Client: Which surface of the target, the HPr-like protein Crh from Oscillospiraceae, does this nanobody cover?

The target sequence is: MIRVKITDRNGLHARPAGLVTSIAQAYPGEVFLEKGHERCNAKNIFAVMALEAEYGDFVNVIACGKNSEKIEKEIEKAIQGFDEASSGERSF

The starting nanobody is: QVQLQESGGGLVQAGGSLRLSCVASGRISSNNIMVWFRQAPGKERKFVAAILGGTTVYAESVKGRFTISRDNAKNTVHLQMNSLKPEDTAVYYCHSFNVVTLPEYWGKGTQVTVSS

Backbone model:
Amino acid sequence: MIRVKITDRNGLHARPAGLVTSIAQAYPGEVFLEKGHERCNAKNIFAVMALEAEYGDFVNVIACGKNSEKIEKEIEKAIQGFDEASSGERSF
Amino acid sequence: QVQLQESGGGLVQAGGSLRLSCVASGRISSNNIMVWFRQAPGKERKFVAAILGGTTVYAESVKGRFTISRDNAKNTVHLQMNSLKPEDTAVYYCHSFNVVTLPEYWGKGTQVTVSS
Repeated sequence: MIRVKITDRNGLHARPAGLVTSIAQAYPGEVFLEKGHERCNAKNIFAVMALEAEYGDFVNVIACGKNSEKIEKEIEKAIQGFDEASSGERSF
Repeated sequence: QVQLQESGGGLVQAGGSLRLSCVASGRISSNNIMVWFRQAPGKERKFVAAILGGTTVYAESVKGRFTISRDNAKNTVHLQMNSLKPEDTAVYYCHSFNVVTLPEYWGKGTQVTVSS
């Protein structure tokens, strides 16, 4: 489990939510995001969006299984905008 | 490349309704999640509603009052806003992300002002 601060001013909007979901879906074990007492299945983009995680919020990333720490760090990078899937440009 | 253009904003009294539209000028597929965000003065952008493949999700603050819908033939997403409150006053942004190809897009926003 790792605790991640939302540093994107648009919060956990569709781009990071979609990237988180892609990473989680490729992982064979369970993956959860948790904000306060709300927990969601990170493999479901709608559940991630419905968490309503905003700029400055903290979310826990919880992967269950083999290589969980690696997957948690990949998800952290996606949440914070350091993902390799971007073209290297930060347009907004 | 996709450009998003919002319309339908304006001034409305509390309890009233507005219908926002977002028209895409490029190709939008079933793999594009379409999202409405809003930004009140001095605040960060906040999630309102999303639609992908006919499935919808809403922010808790708008459930039962707002409805998102999508017309793929017209490349258009709508936000029907009923029972409007002064707290709904914001610039409303259309936002899209293709979950397969990964580009994201934002519109320029449309102002909604709800007077008491």

Consultant: It covers a largely hydrophobic helical patch, including target A14, L19, I45, F46 and M49, bordered by polar residues such as R9, H13, R15 and E52. Numbering is sequential along each chain. Every structure and binding effect here is computed, and none is measured.

Client: The first variant combines L52F, A59K and E104G. Binder L52 rests on target F46, binder A59 grazes target E52, and binder E104 hydrogen-bonds to target H13 and lies against R15. Would you expect a less stable complex?

Consultant: Yes, it is likely much less stable, and no reliable binding mode emerges. Losing the glutamate's hydrogen bond may contribute, but the changes cannot be separated.

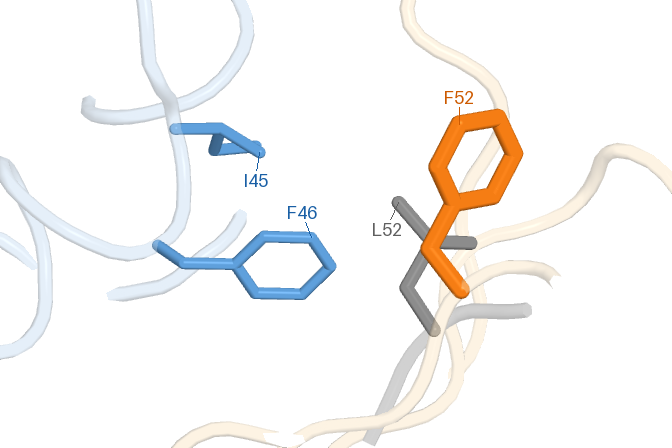
L52F beside target I45 and F46, with the old side chain gray, the new one orange and target residues blue. Only one of the repeated predictions is pictured each time, with dashes for its possible hydrogen bonds; the description keeps to bonds found in a majority of the models.

Client: Binder T55, in CDR2, leans on target F46. Does the T55G variant bind less well than the starting design?

Consultant: No, it is predicted to bind better and becomes the current lead. Glycine only brushes F46, and the nanobody shifts: binder V57 gains target M49 and binder V99 gains target G18, while binder V35 and L102 leave target M49 and L19, respectively. Removing the side chain may let CDR2 settle more comfortably.

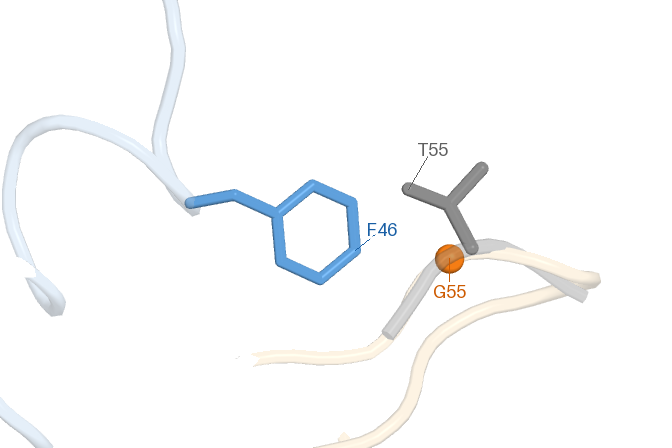
T55G beside target F46.

Client: How do you rate I33F, L52W and V57L together for affinity? Binder I33 touches target I45, binder L52 meets target F46, and binder V57 spans target F46, M49 and A50.

Consultant: Strongly negative, most likely, with no dependable placement on the target. All three side chains grow, so I suspect crowding over the hydrophobic helix.

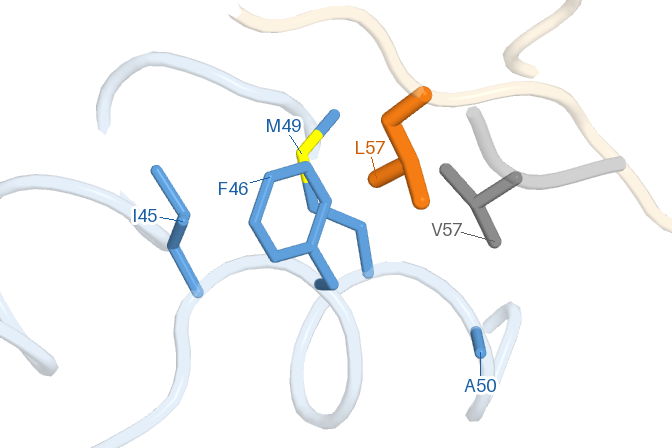
V57L with target I45, F46, M49 and A50.

Client: Would A50V, G55I and V57L destabilise the complex? Binder A50 sits against target M49, binder G55 skims target F46, and binder V57 covers target F46, M49 and A50.

Consultant: Yes, probably severely. The bound arrangement becomes uncertain. These changes also add bulk to CDR2, suggesting that extra hydrophobic surface is of little use without room for it.

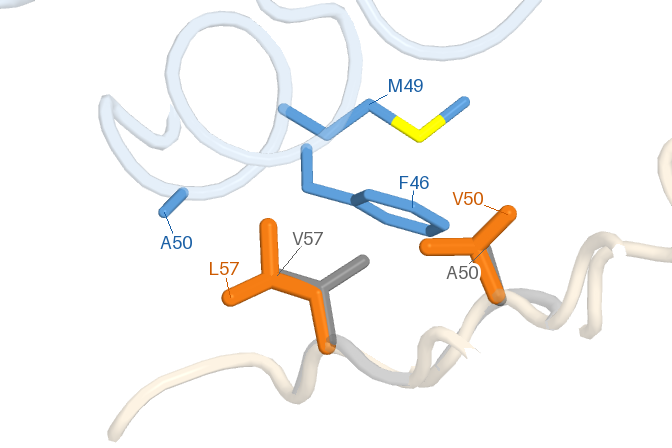
Binder V57L and A50V, laid onto the earlier design's pose, with target F46, M49 and A50.

Client: Binder A59 lightly touches target E52, and binder V99 lies over target G18. Does a variant with A59V and V99G bind less well than the current lead?

Consultant: Yes, far less well in the prediction, which finds no convincing pose. A helix glycine leaves a shallow spot that valine can cover, so losing that cover could matter, as could A59V.

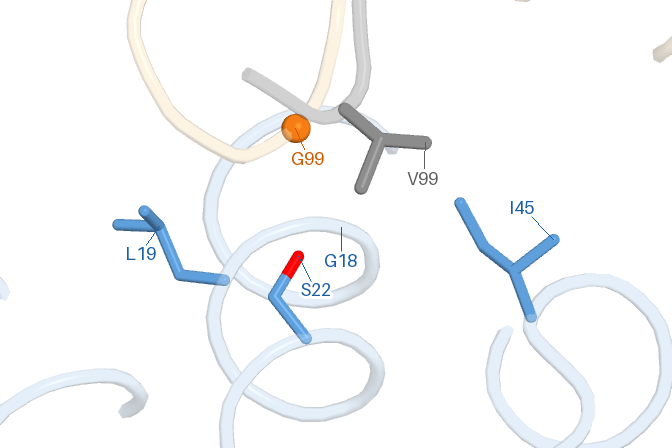
V99G with target G18, L19, S22 and I45.

Client: Rate I33W with V99A for affinity. The old residues contact target I45 and G18, respectively.

Consultant: Very negative, most likely, and the new contacts cannot be trusted. Tryptophan may be too large beside I45, or alanine too short to cover G18.

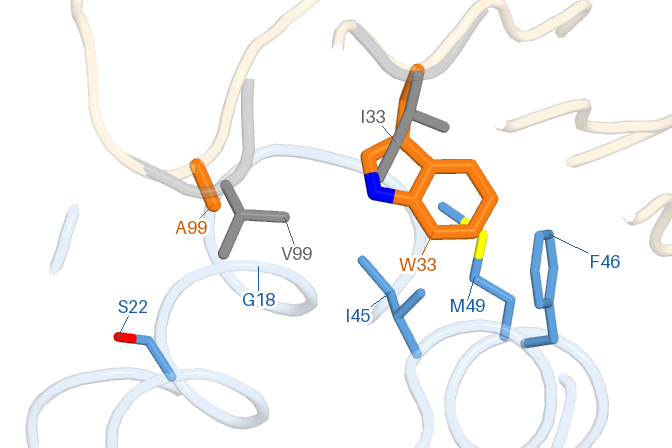
V99A and I33W, laid onto the earlier design's pose, with target G18, S22, I45, F46 and M49.

Client: Would G55Y alone, replacing the glycine that brushes target F46, destabilise the complex?

Consultant: Yes, a large loss of stability is expected, with no well-defined pose. Pairing aromatic rings requires suitable geometry. With glycine also ahead of threonine, this position seems to favor minimal bulk or a flexible backbone.

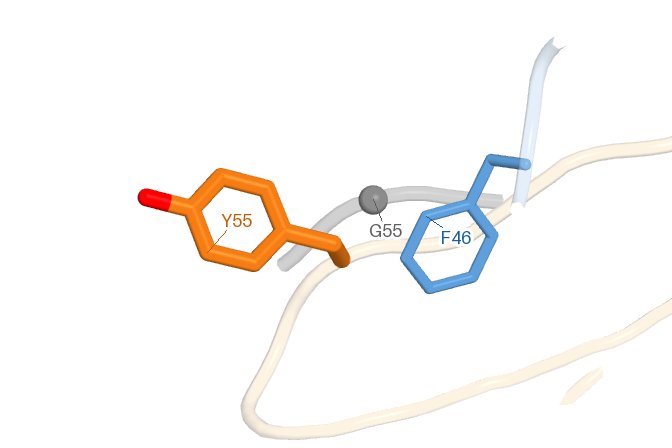
Binder G55Y beside target F46.

Client: Binder F97, in CDR3, contacts target A14, R15, I45 and M49. Does F97T bind less well?

Consultant: No, modelled binding improves, and F97T joins T55G in the current lead. Threonine keeps A14 and R15 as the nanobody repositions. Binder H95 gains target H13 and a hydrogen bond to the A14 backbone, and binder L102 reaches target G18. Binder F37, F47 and A50 lose target N10, H13 and M49, respectively. In this setting, a smaller residue may help its neighbors approach.

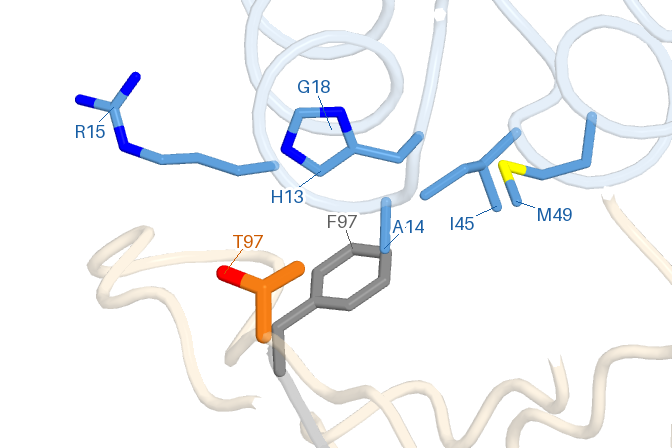
F97T with target H13, A14, R15, G18, I45 and M49.

Client: How would you rate L52F, V100A and L102S? Binder L52 meets target F46, binder V100 has no consistent partner, and binder L102 covers target G18 and L19, with a backbone hydrogen bond to R15.

Consultant: Most likely very negative for affinity, leaving no reliable pose. Serine gives up hydrophobic cover and phenylalanine may fit poorly, but neither is isolated.

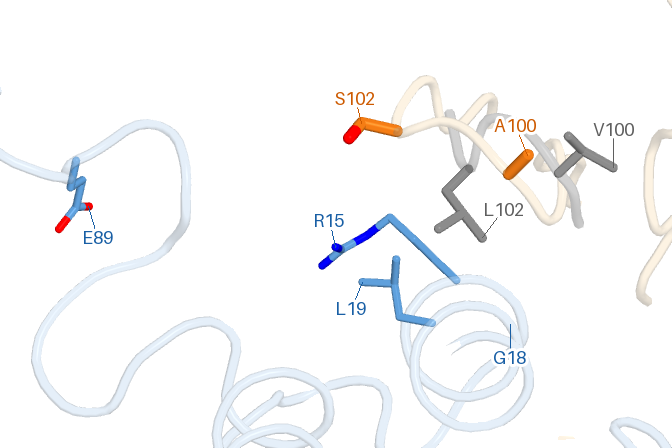
L102S and V100A with target R15, G18, L19 and E89.

Client: Would S29T with V99L destabilise the complex? Binder S29 makes no lasting contact, and binder V99 now just grazes target I45.

Consultant: No, it is likely stabilised, and both changes are carried forward. Leucine settles against I45, although binder H95 loses its hydrogen bond and binder L102 leaves target G18. Binder T29 still lacks a partner, so leucine's longer reach is a plausible explanation, though unproven.

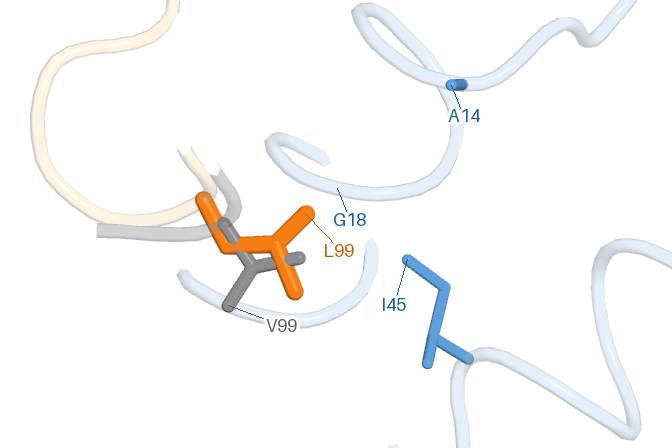
V99L with target A14, G18 and I45.

Client: Binder L52 rests on target F46, which binder G55 and T56 only brush. Does combining L52N, G55W and T56D weaken binding?

Consultant: Yes, predicted binding is far weaker, with no trustworthy pose. Polar groups beside a hydrophobic ring, or bulk replacing glycine, could each be responsible.

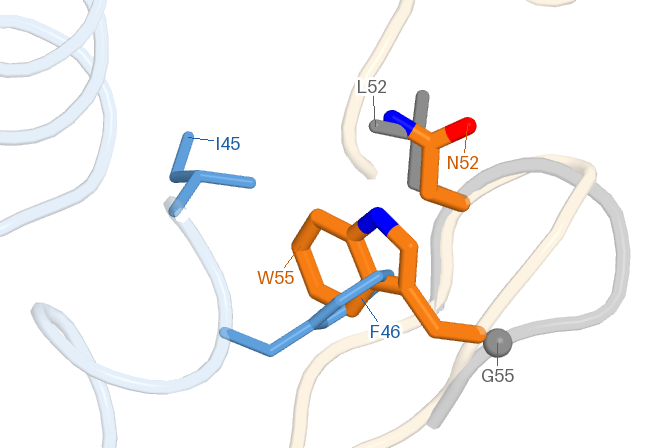
L52N and G55W, laid onto the earlier design's pose, with target I45 and F46.

Client: Rate L52I alone, changing that same leucine against target F46.

Consultant: Strongly negative for affinity, most likely. Isoleucine still touches F46, and binder A50 even gains target M49, so the contacts do not explain it. Branching nearer the backbone may suit this position poorly.

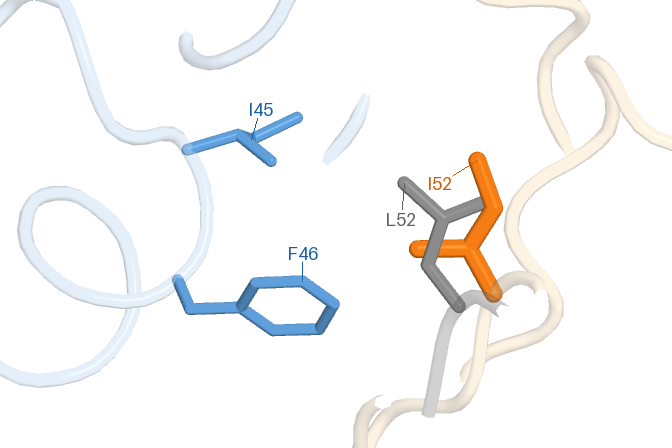
L52I beside target I45 and F46.

Client: Would V35L with L102V destabilise the complex? Binder V35 is now against target M49, while binder L102 touches target R15 and L19 and retains its backbone hydrogen bond.

Consultant: Yes, probably greatly, and no clear binding mode remains. Leucine might crowd M49, while the shorter valine might fall short of L19.

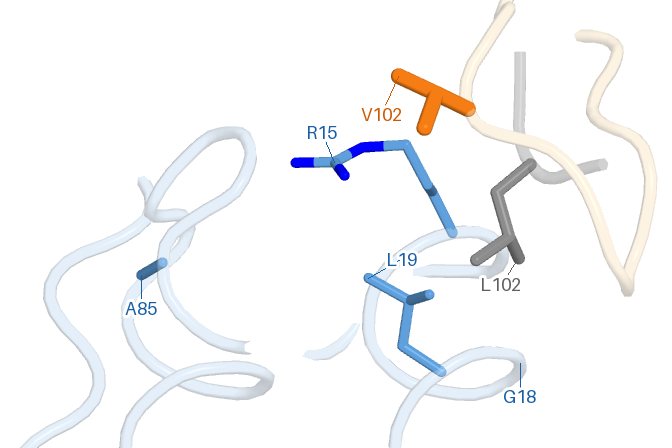
L102V with target R15, G18, L19 and A85.

Client: Does L102I alone, at that contact with target R15 and L19, bind less well than the current lead?

Consultant: No, it is predicted to bind about as well, and the lead stays unchanged. Isoleucine touches both residues but loses the backbone hydrogen bond. Binder H95 regains its bond to target A14 and binder E104 packs against target H13, perhaps compensating.

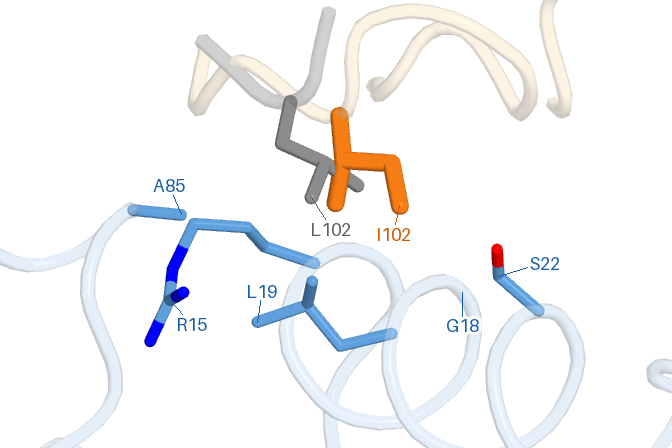
L102I with target R15, G18, L19, S22 and A85.

Client: How do you rate L102Q with E104V? Binder L102 has those same contacts, and binder E104 hydrogen-bonds to target H13 and touches R15.

Consultant: Heavily negative for affinity, most likely. Glutamine keeps target L19 and valine keeps target R15, but both hydrogen bonds disappear. The nanobody moves, and binder E44 loses its salt bridge to target R9. Those missing polar links could explain the drop.

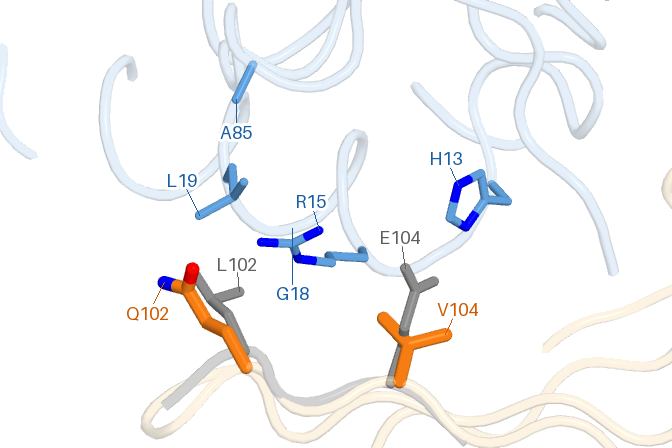
L102Q and E104V with target H13, R15, G18, L19 and A85.

Client: Would I28L, T97F and L102R destabilise the complex? Binder I28 has no regular contact, binder T97 touches target A14 and R15, and binder L102 still engages target R15 and L19.

Consultant: No, it is likely stabilised, and all three enter the current lead. The restored phenylalanine covers target A14, R15, G18 and L19. Arginine keeps L19 and forms a salt bridge with target E84. Binder E104 gains a salt bridge to target R15, binder H95 recovers its hydrogen bond, and binder L99 leaves target I45. Arginine's greasy stem and charged tip may suit this edge, and the ring sits differently than it did just before F97T, but no single change can take the credit.

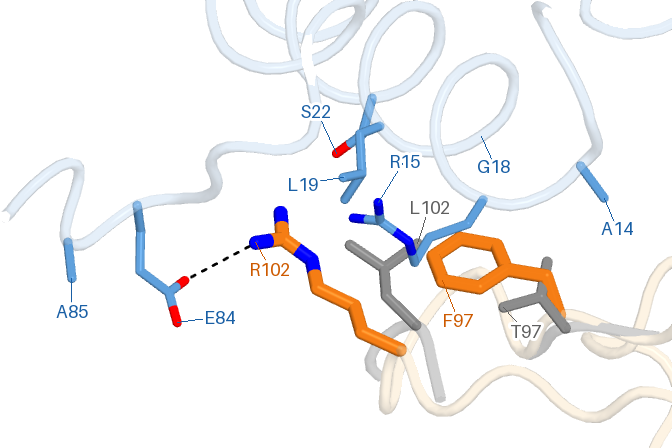
T97F and L102R with target A14, R15, G18, L19, S22, E84 and A85.

Client: Binder A59 hardly reaches target E52. Does A59K alone bind less well?

Consultant: Yes, it is predicted to bind less well. Lysine lies against E52 and forms a salt bridge, and binder K46 gains another with target E54, but binder H95 loses its bond to target A14. Exposed charge pairs may not repay the cost of shedding water.

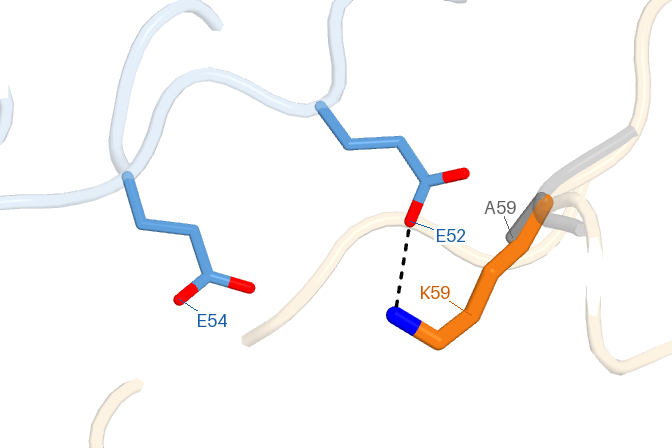
A59K with target E52 and E54.

Client: Rate V57I for affinity, given that the valine touches target F46 and A50.

Consultant: Negative, most likely. Isoleucine keeps the same partners, so the contacts offer no explanation, though a tight fit is possible.

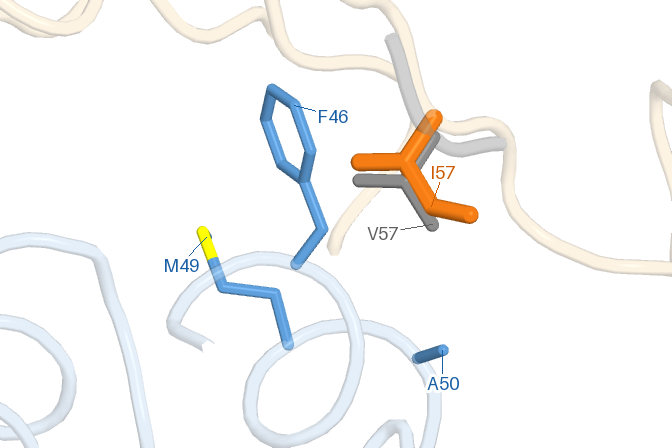
V57I with target F46, M49 and A50.

Client: Which design comes out best overall?

Consultant: The one carrying I28L, S29T, T55G, V99L and L102R, with binder F97 restored. It is predicted to bind far better than the start, through a confidently modelled interface.

Its sequence is: QVQLQESGGGLVQAGGSLRLSCVASGRLTSNNIMVWFRQAPGKERKFVAAILGGGTVYAESVKGRFTISRDNAKNTVHLQMNSLKPEDTAVYYCHSFNLVTRPEYWGKGTQVTVSS

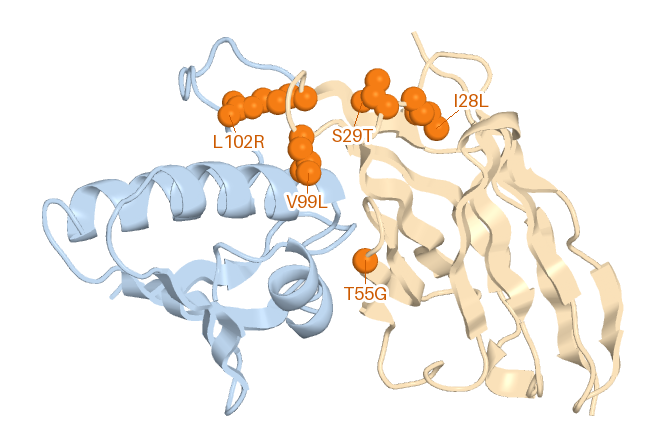
The final complex, with the target pale blue, the binder pale orange and side chains that differ from the start as orange spheres.

Client: What does this target want from a binder?

Consultant: The predictions favor closely fitted hydrophobic cover over target I45, F46, M49 and A50, supplied by binder I33, V35, F47, L52 and V57. Single changes support leucine at binder position 52, valine at 57 and glycine at 55.

Around target H13 to L19, they favor binder H95 bonding to the target backbone and binder E104 pairing with target H13 and R15, although that glutamate is only ever changed alongside other residues. Binder position 97 takes threonine or phenylalanine depending on context. Position 102 appears to need enough hydrocarbon to cover target L19, with arginine also reaching target E84. From the framework, binder F37 and W106 touch target H13, and binder E44 pairs with target R9.

They argue against adding bulk around target F46, treating leucine and isoleucine as interchangeable everywhere, and counting on an extra salt bridge at target E52 to strengthen binding.